# Fitting a nanobody to a NIPSNAP family protein

This site asks a binder to handle two kinds of chemistry at once. Alanines and a methionine form a low, nonpolar patch on the target's helices, while arginines, glutamates and glutamines nearby need polar partners if they are to be buried. The target was a NIPSNAP family containing protein from Pseudomonadota, and the binder was a nanobody (VHH). All structures and binding effects described here were computed, not measured.

Target sequence: MILEERRYTLVPGGISQYIAQYGALGRESQERHLGKMVGCFQSEVGELNQLIFLWRYESMADRETRRAALMADARFAEFRKSVRALLVQQKNCILNAVVFPEATP

Starting nanobody: QVQLVESGGGMVQPGGSLRLSCAASGFTVTDYYMSWVRRAPGKGPEWVSYISPGRGVTLYADSVKGRFTISRDNAKNTLYLQMNSLKPEDTALYYCARQSDDPLVEDYWGQGTQVTVSS

Folding the sequences together gives this model.
Amino acid sequence: MILEERRYTLVPGGISQYIAQYGALGRESQERHLGKMVGCFQSEVGELNQLIFLWRYESMADRETRRAALMADARFAEFRKSVRALLVQQKNCILNAVVFPEATP
Amino acid sequence: QVQLVESGGGMVQPGGSLRLSCAASGFTVTDYYMSWVRRAPGKGPEWVSYISPGRGVTLYADSVKGRFTISRDNAKNTLYLQMNSLKPEDTALYYCARQSDDPLVEDYWGQGTQVTVSS
């Protein structure tokens, strides 16, 4: 199991418009291909104008297959075009789960 | 400047084969999602096949599975579509397309190459 953090920097005032377009055009198609979103967050303090999406996959191979299917989706392509002008930067990070050892007596 | 130039289309009888090529310039084909899309007369665009960046996971529309094969030649920076067992319903204008996992990167389309399957 892996987690992908996709971090977007938006133009000032762009987060609300991005979220509106995502709900209208992008969310259904993205969740159909990638599964249930883990979460979506925006910056409160620190670097401003950040929108963060969290996605879970079984493996890097699973991610590759699911994202290829997503990129083939015409509705998702429409969403990407509708928001491209709002985006300043995209970064992503792939994370592995940490398993904490059990406490011993 | 990004350019995509398709070639290899033509007229072929049912059951025949063609190989389409998409010569790419201005970028490296293995860094992007590459795809073939077709538009049949009187119909909207239909996605045919995809190949992902890097090691290249391939996907196919159900209508072409087992007959069409997408591939790349990194040395020639060229995308291919091998089309076998062609049917009249495969008649269409075939485009190659480039997409990126980075949403700031615009999608690009070629001008298309015509494939006509008739007796």

Numbering runs sequentially along each chain, not by an antibody scheme. Each mutant was built from and compared with the reference, meaning the best design up to that point.

## The helical face around target Met71

The glutamine 99 to glycine mutant was predicted to bind far worse than the starting design. In CDR3, Gln99 had hydrogen-bonded to the backbone of target Met71, whereas the mutant could not be placed reliably. Glycine has no side chain to make that bond, and it may also have loosened the loop.

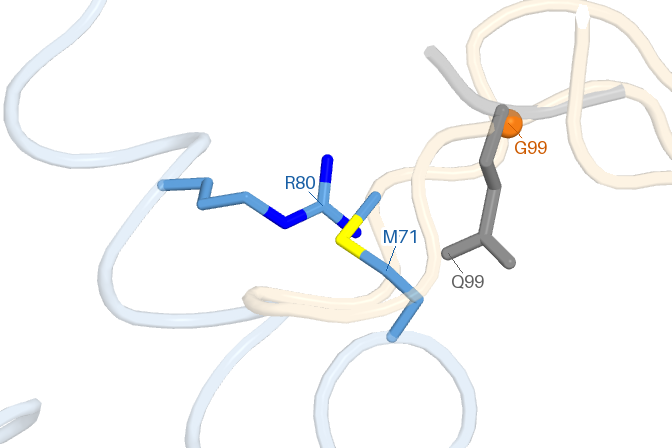
Glutamine 99 to glycine is overlaid on the reference pose near target Met71 and Arg80, with the old side chain gray, the new residue orange and target residues blue. The close-ups each come from a single predicted structure, whose polar contacts are dashed; the description keeps to bonds found in a majority of the models.

Following leucine 59 to arginine, the nanobody was expected to bind much less tightly. This CDR2 leucine had rested on target Ala68 and Ala69, and no dependable pose emerged with arginine. Alanine methyl groups cannot compensate for a buried charge, which plausibly explains the loss.

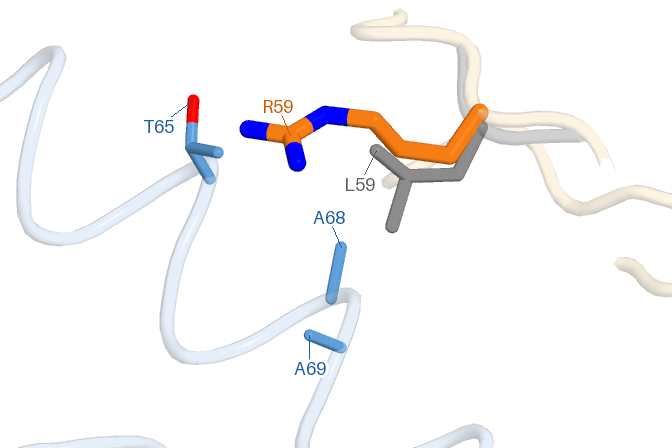
Leucine 59 to arginine is overlaid on the reference pose beside target Thr65, Ala68 and Ala69.

Tyrosine 33 to glutamate made a far weaker predicted binder. The CDR1 ring had lain against target Ala68 and Met71, and the mutant had no convincing binding mode. A carboxylate was probably a poor replacement for a broad aromatic surface on this nonpolar patch.

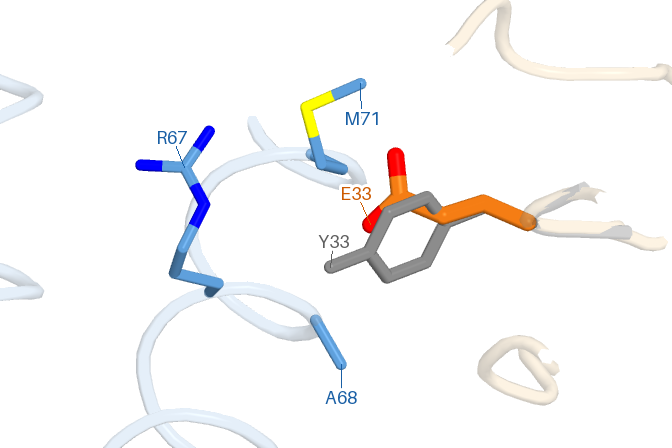
Tyrosine 33 to glutamate is superimposed on the reference pose with target Arg67, Ala68 and Met71.

The arginine 55 to glycine mutant was predicted to bind about as well as the reference and was not kept. The CDR2 salt bridge to target Glu64 disappeared, and glycine made no lasting contact, but binder Ser52 and Val57 gained packing against target Glu64 and Thr65, respectively. Either the bridge was worth little or that packing made up for it.

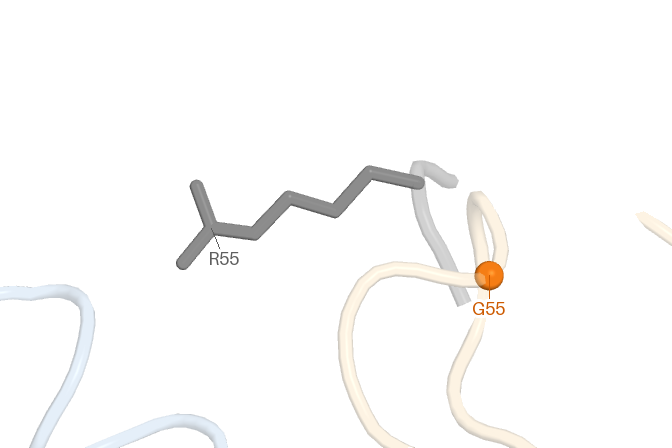
Arginine 55 to glycine is shown with the old binder laid onto the new pose and no target residue near enough to draw.

## The alanine patch and the neighboring strands

With tyrosine 33 to proline and proline 103 to lysine together, modelled binding fell sharply. Tyr33 had covered target Ala68 and Met71, while Pro103 had sat against target Tyr8, Leu87 and Gln90 and made a backbone hydrogen bond with Arg84. No reliable pose remained. Losing the ring and adding a positive charge near target arginines were both plausible causes, but this mutant could not separate them.

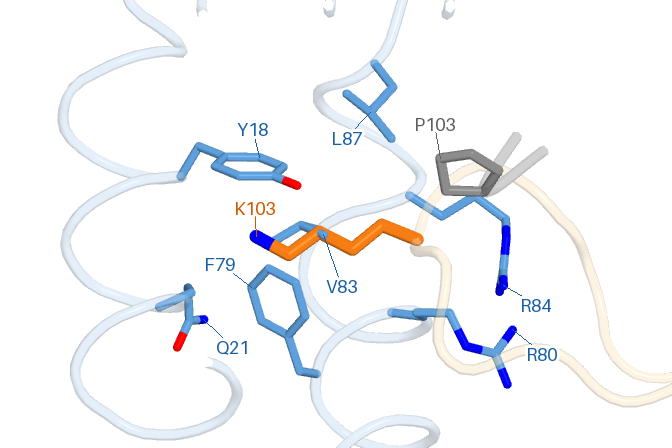
Proline 103 to lysine is overlaid on the reference pose among target residues including Arg80, Arg84 and Leu87.

Tyrosine 50 to valine gave a far stronger predicted binder, which became the reference. The CDR2 tyrosine had contacted target Met71 and Ala72, whereas valine settled against Ala68 and Ala72. A compact hydrophobic side chain may have let this flat part of the helix seat more comfortably. Elsewhere, binder Asp101 lost both an unfavorable approach to target Glu4 and a salt bridge to target Arg63, so the effect was not necessarily all local.

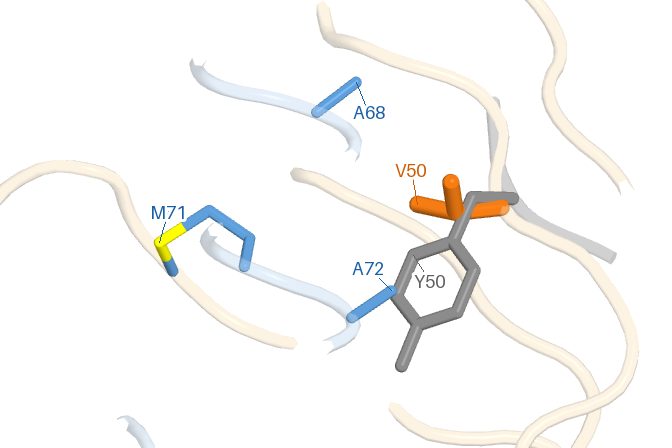
Tyrosine 50 to valine is shown against target Ala68, Met71 and Ala72.

The mutant combining valine 50 to arginine with leucine 104 to isoleucine was predicted to bind far worse. Val50 had met target Ala68 and Ala72, and Leu104 had lain along target Leu87, Val88 and Gln89, but the mutant's placement was uncertain. A long, charged side chain on the alanine patch seemed the likelier problem, although neither substitution was tested alone.

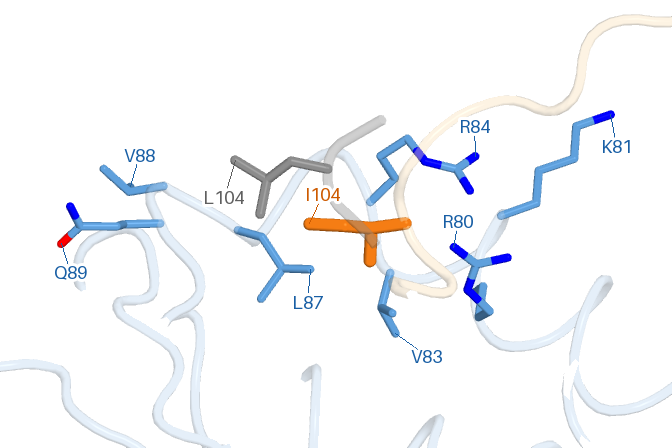
Leucine 104 to isoleucine is superimposed on the reference pose near target residues including Leu87, Val88 and Gln89.

## CDR3 and the target's arginine cluster

Following aspartate 101 to tyrosine, the nanobody was expected to hold the target much less tightly. Asp101 had formed salt bridges with target Arg6 and Arg67, plus a backbone hydrogen bond with Arg6. Tyrosine yielded no trustworthy pose, probably because it removed the complementary charge and demanded more room.

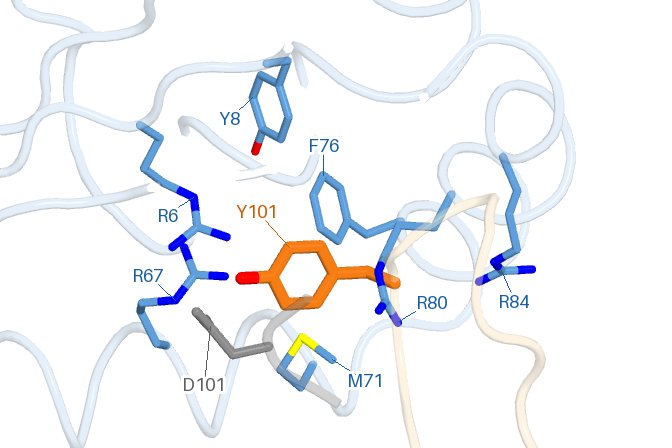
Aspartate 101 to tyrosine is overlaid on the reference pose amid target residues including Arg6, Tyr8, Arg67 and Arg80.

Aspartate 102 to tyrosine made a weaker predicted binder. The aspartate had only grazed target Arg80 and Gln90, while tyrosine packed against Gln90 and Asn92. Binder Glu106 also gained contact with target Arg84, and binder Asp101 again lay near target Glu4 and bridged to Arg63. However, binder Leu104 lost its hold on target Val88 and Gln89. That loss, or the missing negative charge, may have outweighed the added contacts.

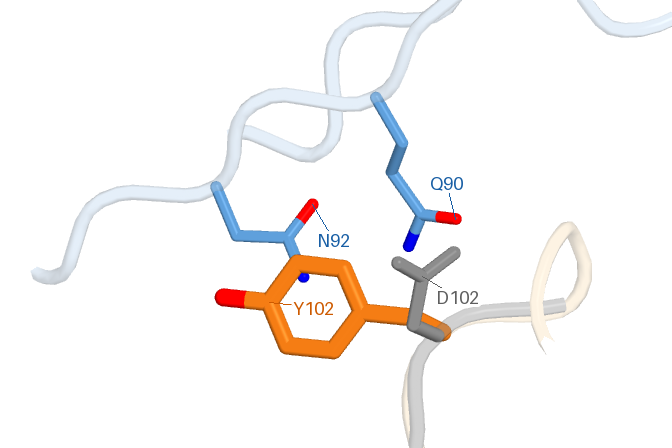
Aspartate 102 to tyrosine is shown beside target Gln90 and Asn92.

The mutant carrying proline 103 to glutamate and glutamate 106 to glycine was predicted to bind better, and both substitutions joined Val50 in the reference. Proline had packed against target Tyr8, Leu87 and Gln90. Glu103 kept the Tyr8 contact and the backbone hydrogen bond with target Arg84, and added salt bridges to target Arg6, Arg67 and Arg80, packing against Arg80 and a backbone hydrogen bond with Gln90. Binder Asp101 also gained a backbone hydrogen bond with target Gln90 and recovered its Arg63 bridge, at the price of approaching Glu4.

Binder position 106 merely brushed target Arg84 before and after. The extra carboxylate among the arginines was therefore the more plausible source of the gain, though no single mutant confirmed it.

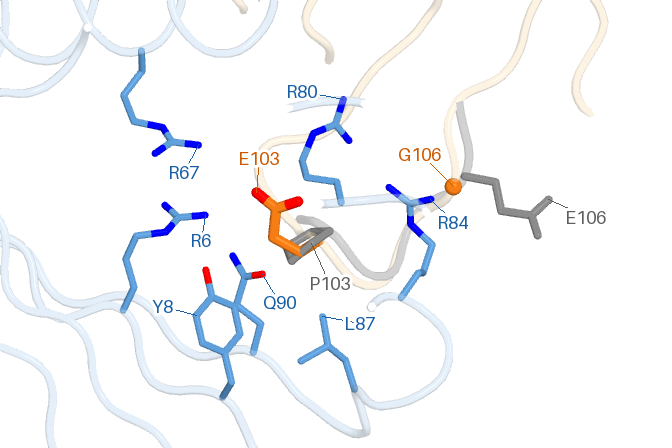
Proline 103 to glutamate and glutamate 106 to glycine are shown with target residues including Arg6, Tyr8, Arg67, Arg80 and Arg84.

After serine 100 to isoleucine and glycine 106 to tryptophan, computed binding was far weaker. Ser100 had hardly reached target Met71, and Gly106 had only skimmed target Arg84, yet enlarging both left no credible pose. One or both may have needed to stay small for CDR3 to fit, so a light contact did not necessarily mean free space.

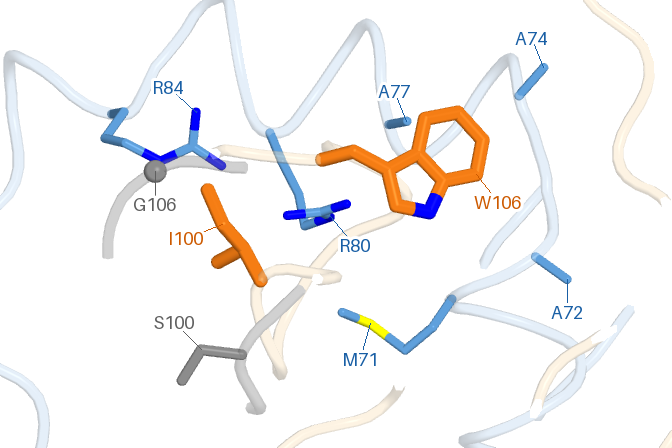
Serine 100 to isoleucine and glycine 106 to tryptophan are overlaid on the reference pose near target residues including Met71, Arg80 and Arg84.

Aspartate 107 to alanine produced a weaker predicted binder than the reference. Aspartate had formed salt bridges with target Arg80 and Arg84, while alanine scarcely reached Arg84. Binder Ser100 and Asp102 picked up backbone hydrogen bonds with target Arg80, but these apparently did not replace the charge pairing.

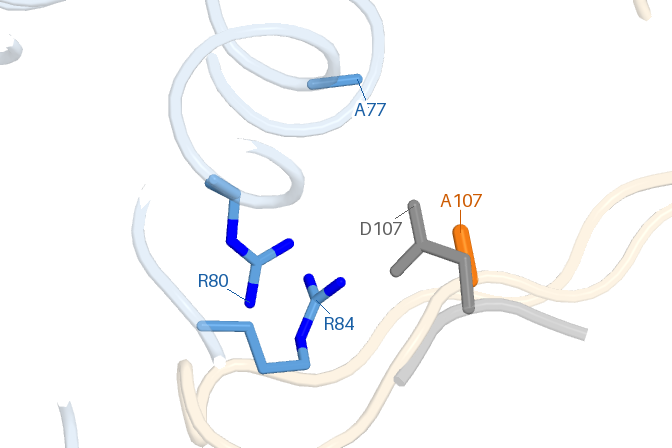
Aspartate 107 to alanine is shown with target Ala77, Arg80 and Arg84.

## Polar contacts in CDR2 and CDR3

The serine 52 to asparagine mutant was predicted to bind far worse. Serine had hydrogen-bonded to target Glu64, and with asparagine the complex could not be modelled reliably. Asparagine can also donate hydrogen bonds, so its greater size and different geometry were the likely difficulty.

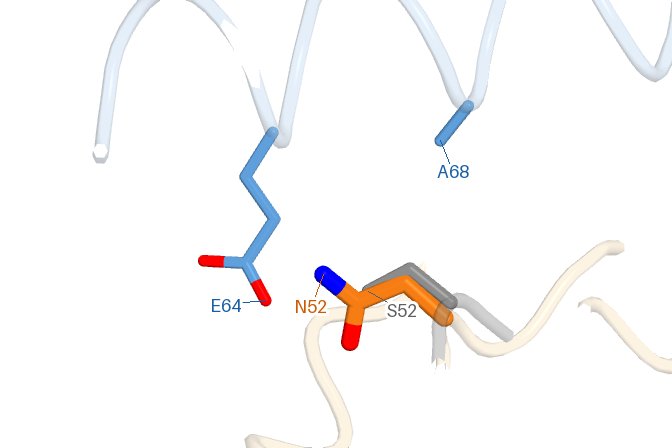
Serine 52 to asparagine is superimposed on the reference pose beside target Glu64 and Ala68.

Following aspartate 102 to arginine, the nanobody was expected to bind much less tightly. Arginine packed against target Gln90, which aspartate had only grazed, so direct contacts did not explain the loss. Overall charge might: near this arginine-rich surface, neutral tyrosine had been unfavorable here, and a positive residue was strongly so.

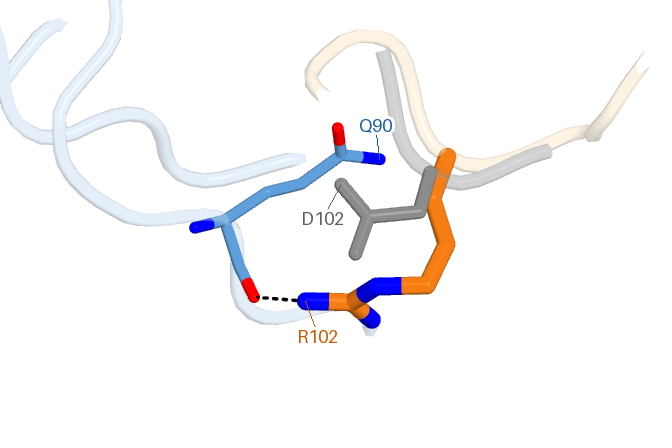
Aspartate 102 to arginine is shown next to target Gln90.

Aspartate 101 to tyrosine, now in the reference containing Glu103, again made a far weaker predicted binder. Here Asp101 had bridged to target Arg6, Arg63 and Arg67, hydrogen-bonded to Asn92, and made backbone hydrogen bonds with Arg6 and Gln90. The mutant had no well-defined pose. Binder Glu103 apparently could not stand in for this aspartate, and removing the repulsion from target Glu4 did not compensate.

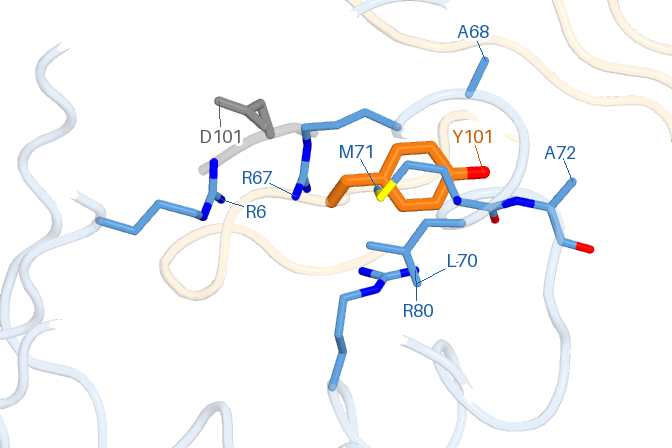
Aspartate 101 to tyrosine is overlaid on the reference pose near target residues including Arg6, Arg67 and Met71.

## Hydrophobic packing on helix and strand

The tyrosine 33 to proline mutant was predicted to bind far worse. The ring had spanned target Arg67, Ala68 and Met71, and without it no dependable pose was found. Proline may have distorted CDR1, but since glutamate also fared badly here, loss of aromatic packing was the simpler explanation. This substitution alone could have accounted for the earlier double mutant, leaving the effect of lysine at binder position 103 unknown.

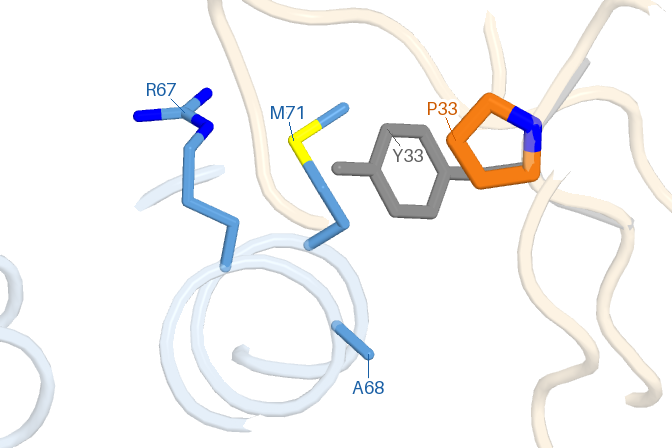
Tyrosine 33 to proline is superimposed on the reference pose against target Arg67, Ala68 and Met71.

Following leucine 104 to valine, the nanobody was expected to bind more tightly, and the substitution was kept. Valine contacted target Leu87, Val88 and Gln89, just as leucine had. The new contacts appeared in the binder's framework, where Trp47 gained a hydrogen bond to the backbone of target Met71 and packing against Ala77. Valine is shorter and favors an extended backbone, so it may have suited the neighboring strand and let the whole nanobody settle differently.

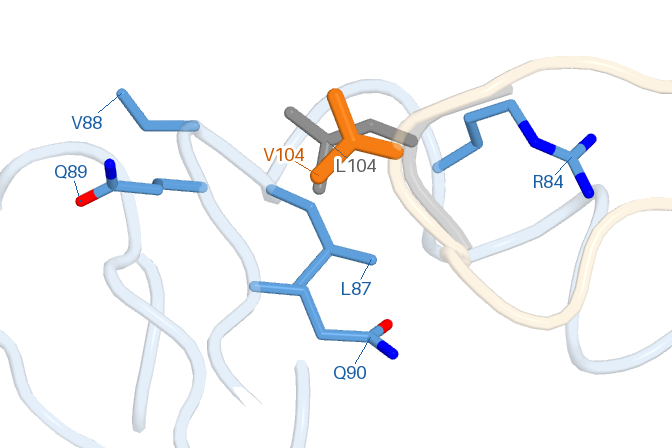
Leucine 104 to valine is shown with target Arg84, Leu87, Val88, Gln89 and Gln90.

## The whole interface

That mutant was the best design overall, with a confidently modelled interface and far better predicted binding than the start. It carried tyrosine 50 to valine, proline 103 to glutamate, leucine 104 to valine and glutamate 106 to glycine.

Final nanobody: QVQLVESGGGMVQPGGSLRLSCAASGFTVTDYYMSWVRRAPGKGPEWVSVISPGRGVTLYADSVKGRFTISRDNAKNTLYLQMNSLKPEDTALYYCARQSDDEVVGDYWGQGTQVTVSS

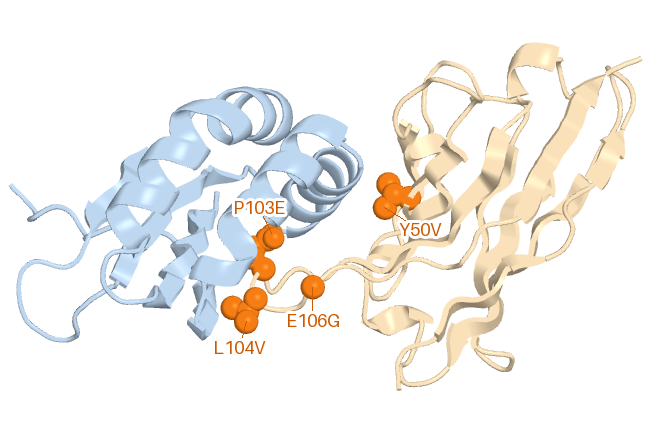
The final complex is shown with the target pale blue, the binder pale orange and the side chains that differ from the start as orange spheres.

On the target's helical patch from Ala68 to Ala72, the predictions favored uncharged binder side chains of suitable size: an aromatic ring at 33, a compact valine at 50 and leucine at 59. Around these, binder Gln99 and Trp47 hydrogen-bonded to the backbone of target Met71, and the small Ser52 paired with target Glu64, while binder Arg55 appeared dispensable.

Opposite the target's arginines, the predictions favored an acidic CDR3, with Asp101, Glu103 and Asp107 supplying salt bridges and Asp102 preferred despite its modest contact. Valine at binder position 104 was favored over leucine along target Leu87 to Gln89. The predictions argued against putting charge on the alanine patch, removing the aspartates at 101, 102 or 107, giving up Tyr33 or Gln99, enlarging Ser52, or adding bulk at binder positions 100 and 106 together.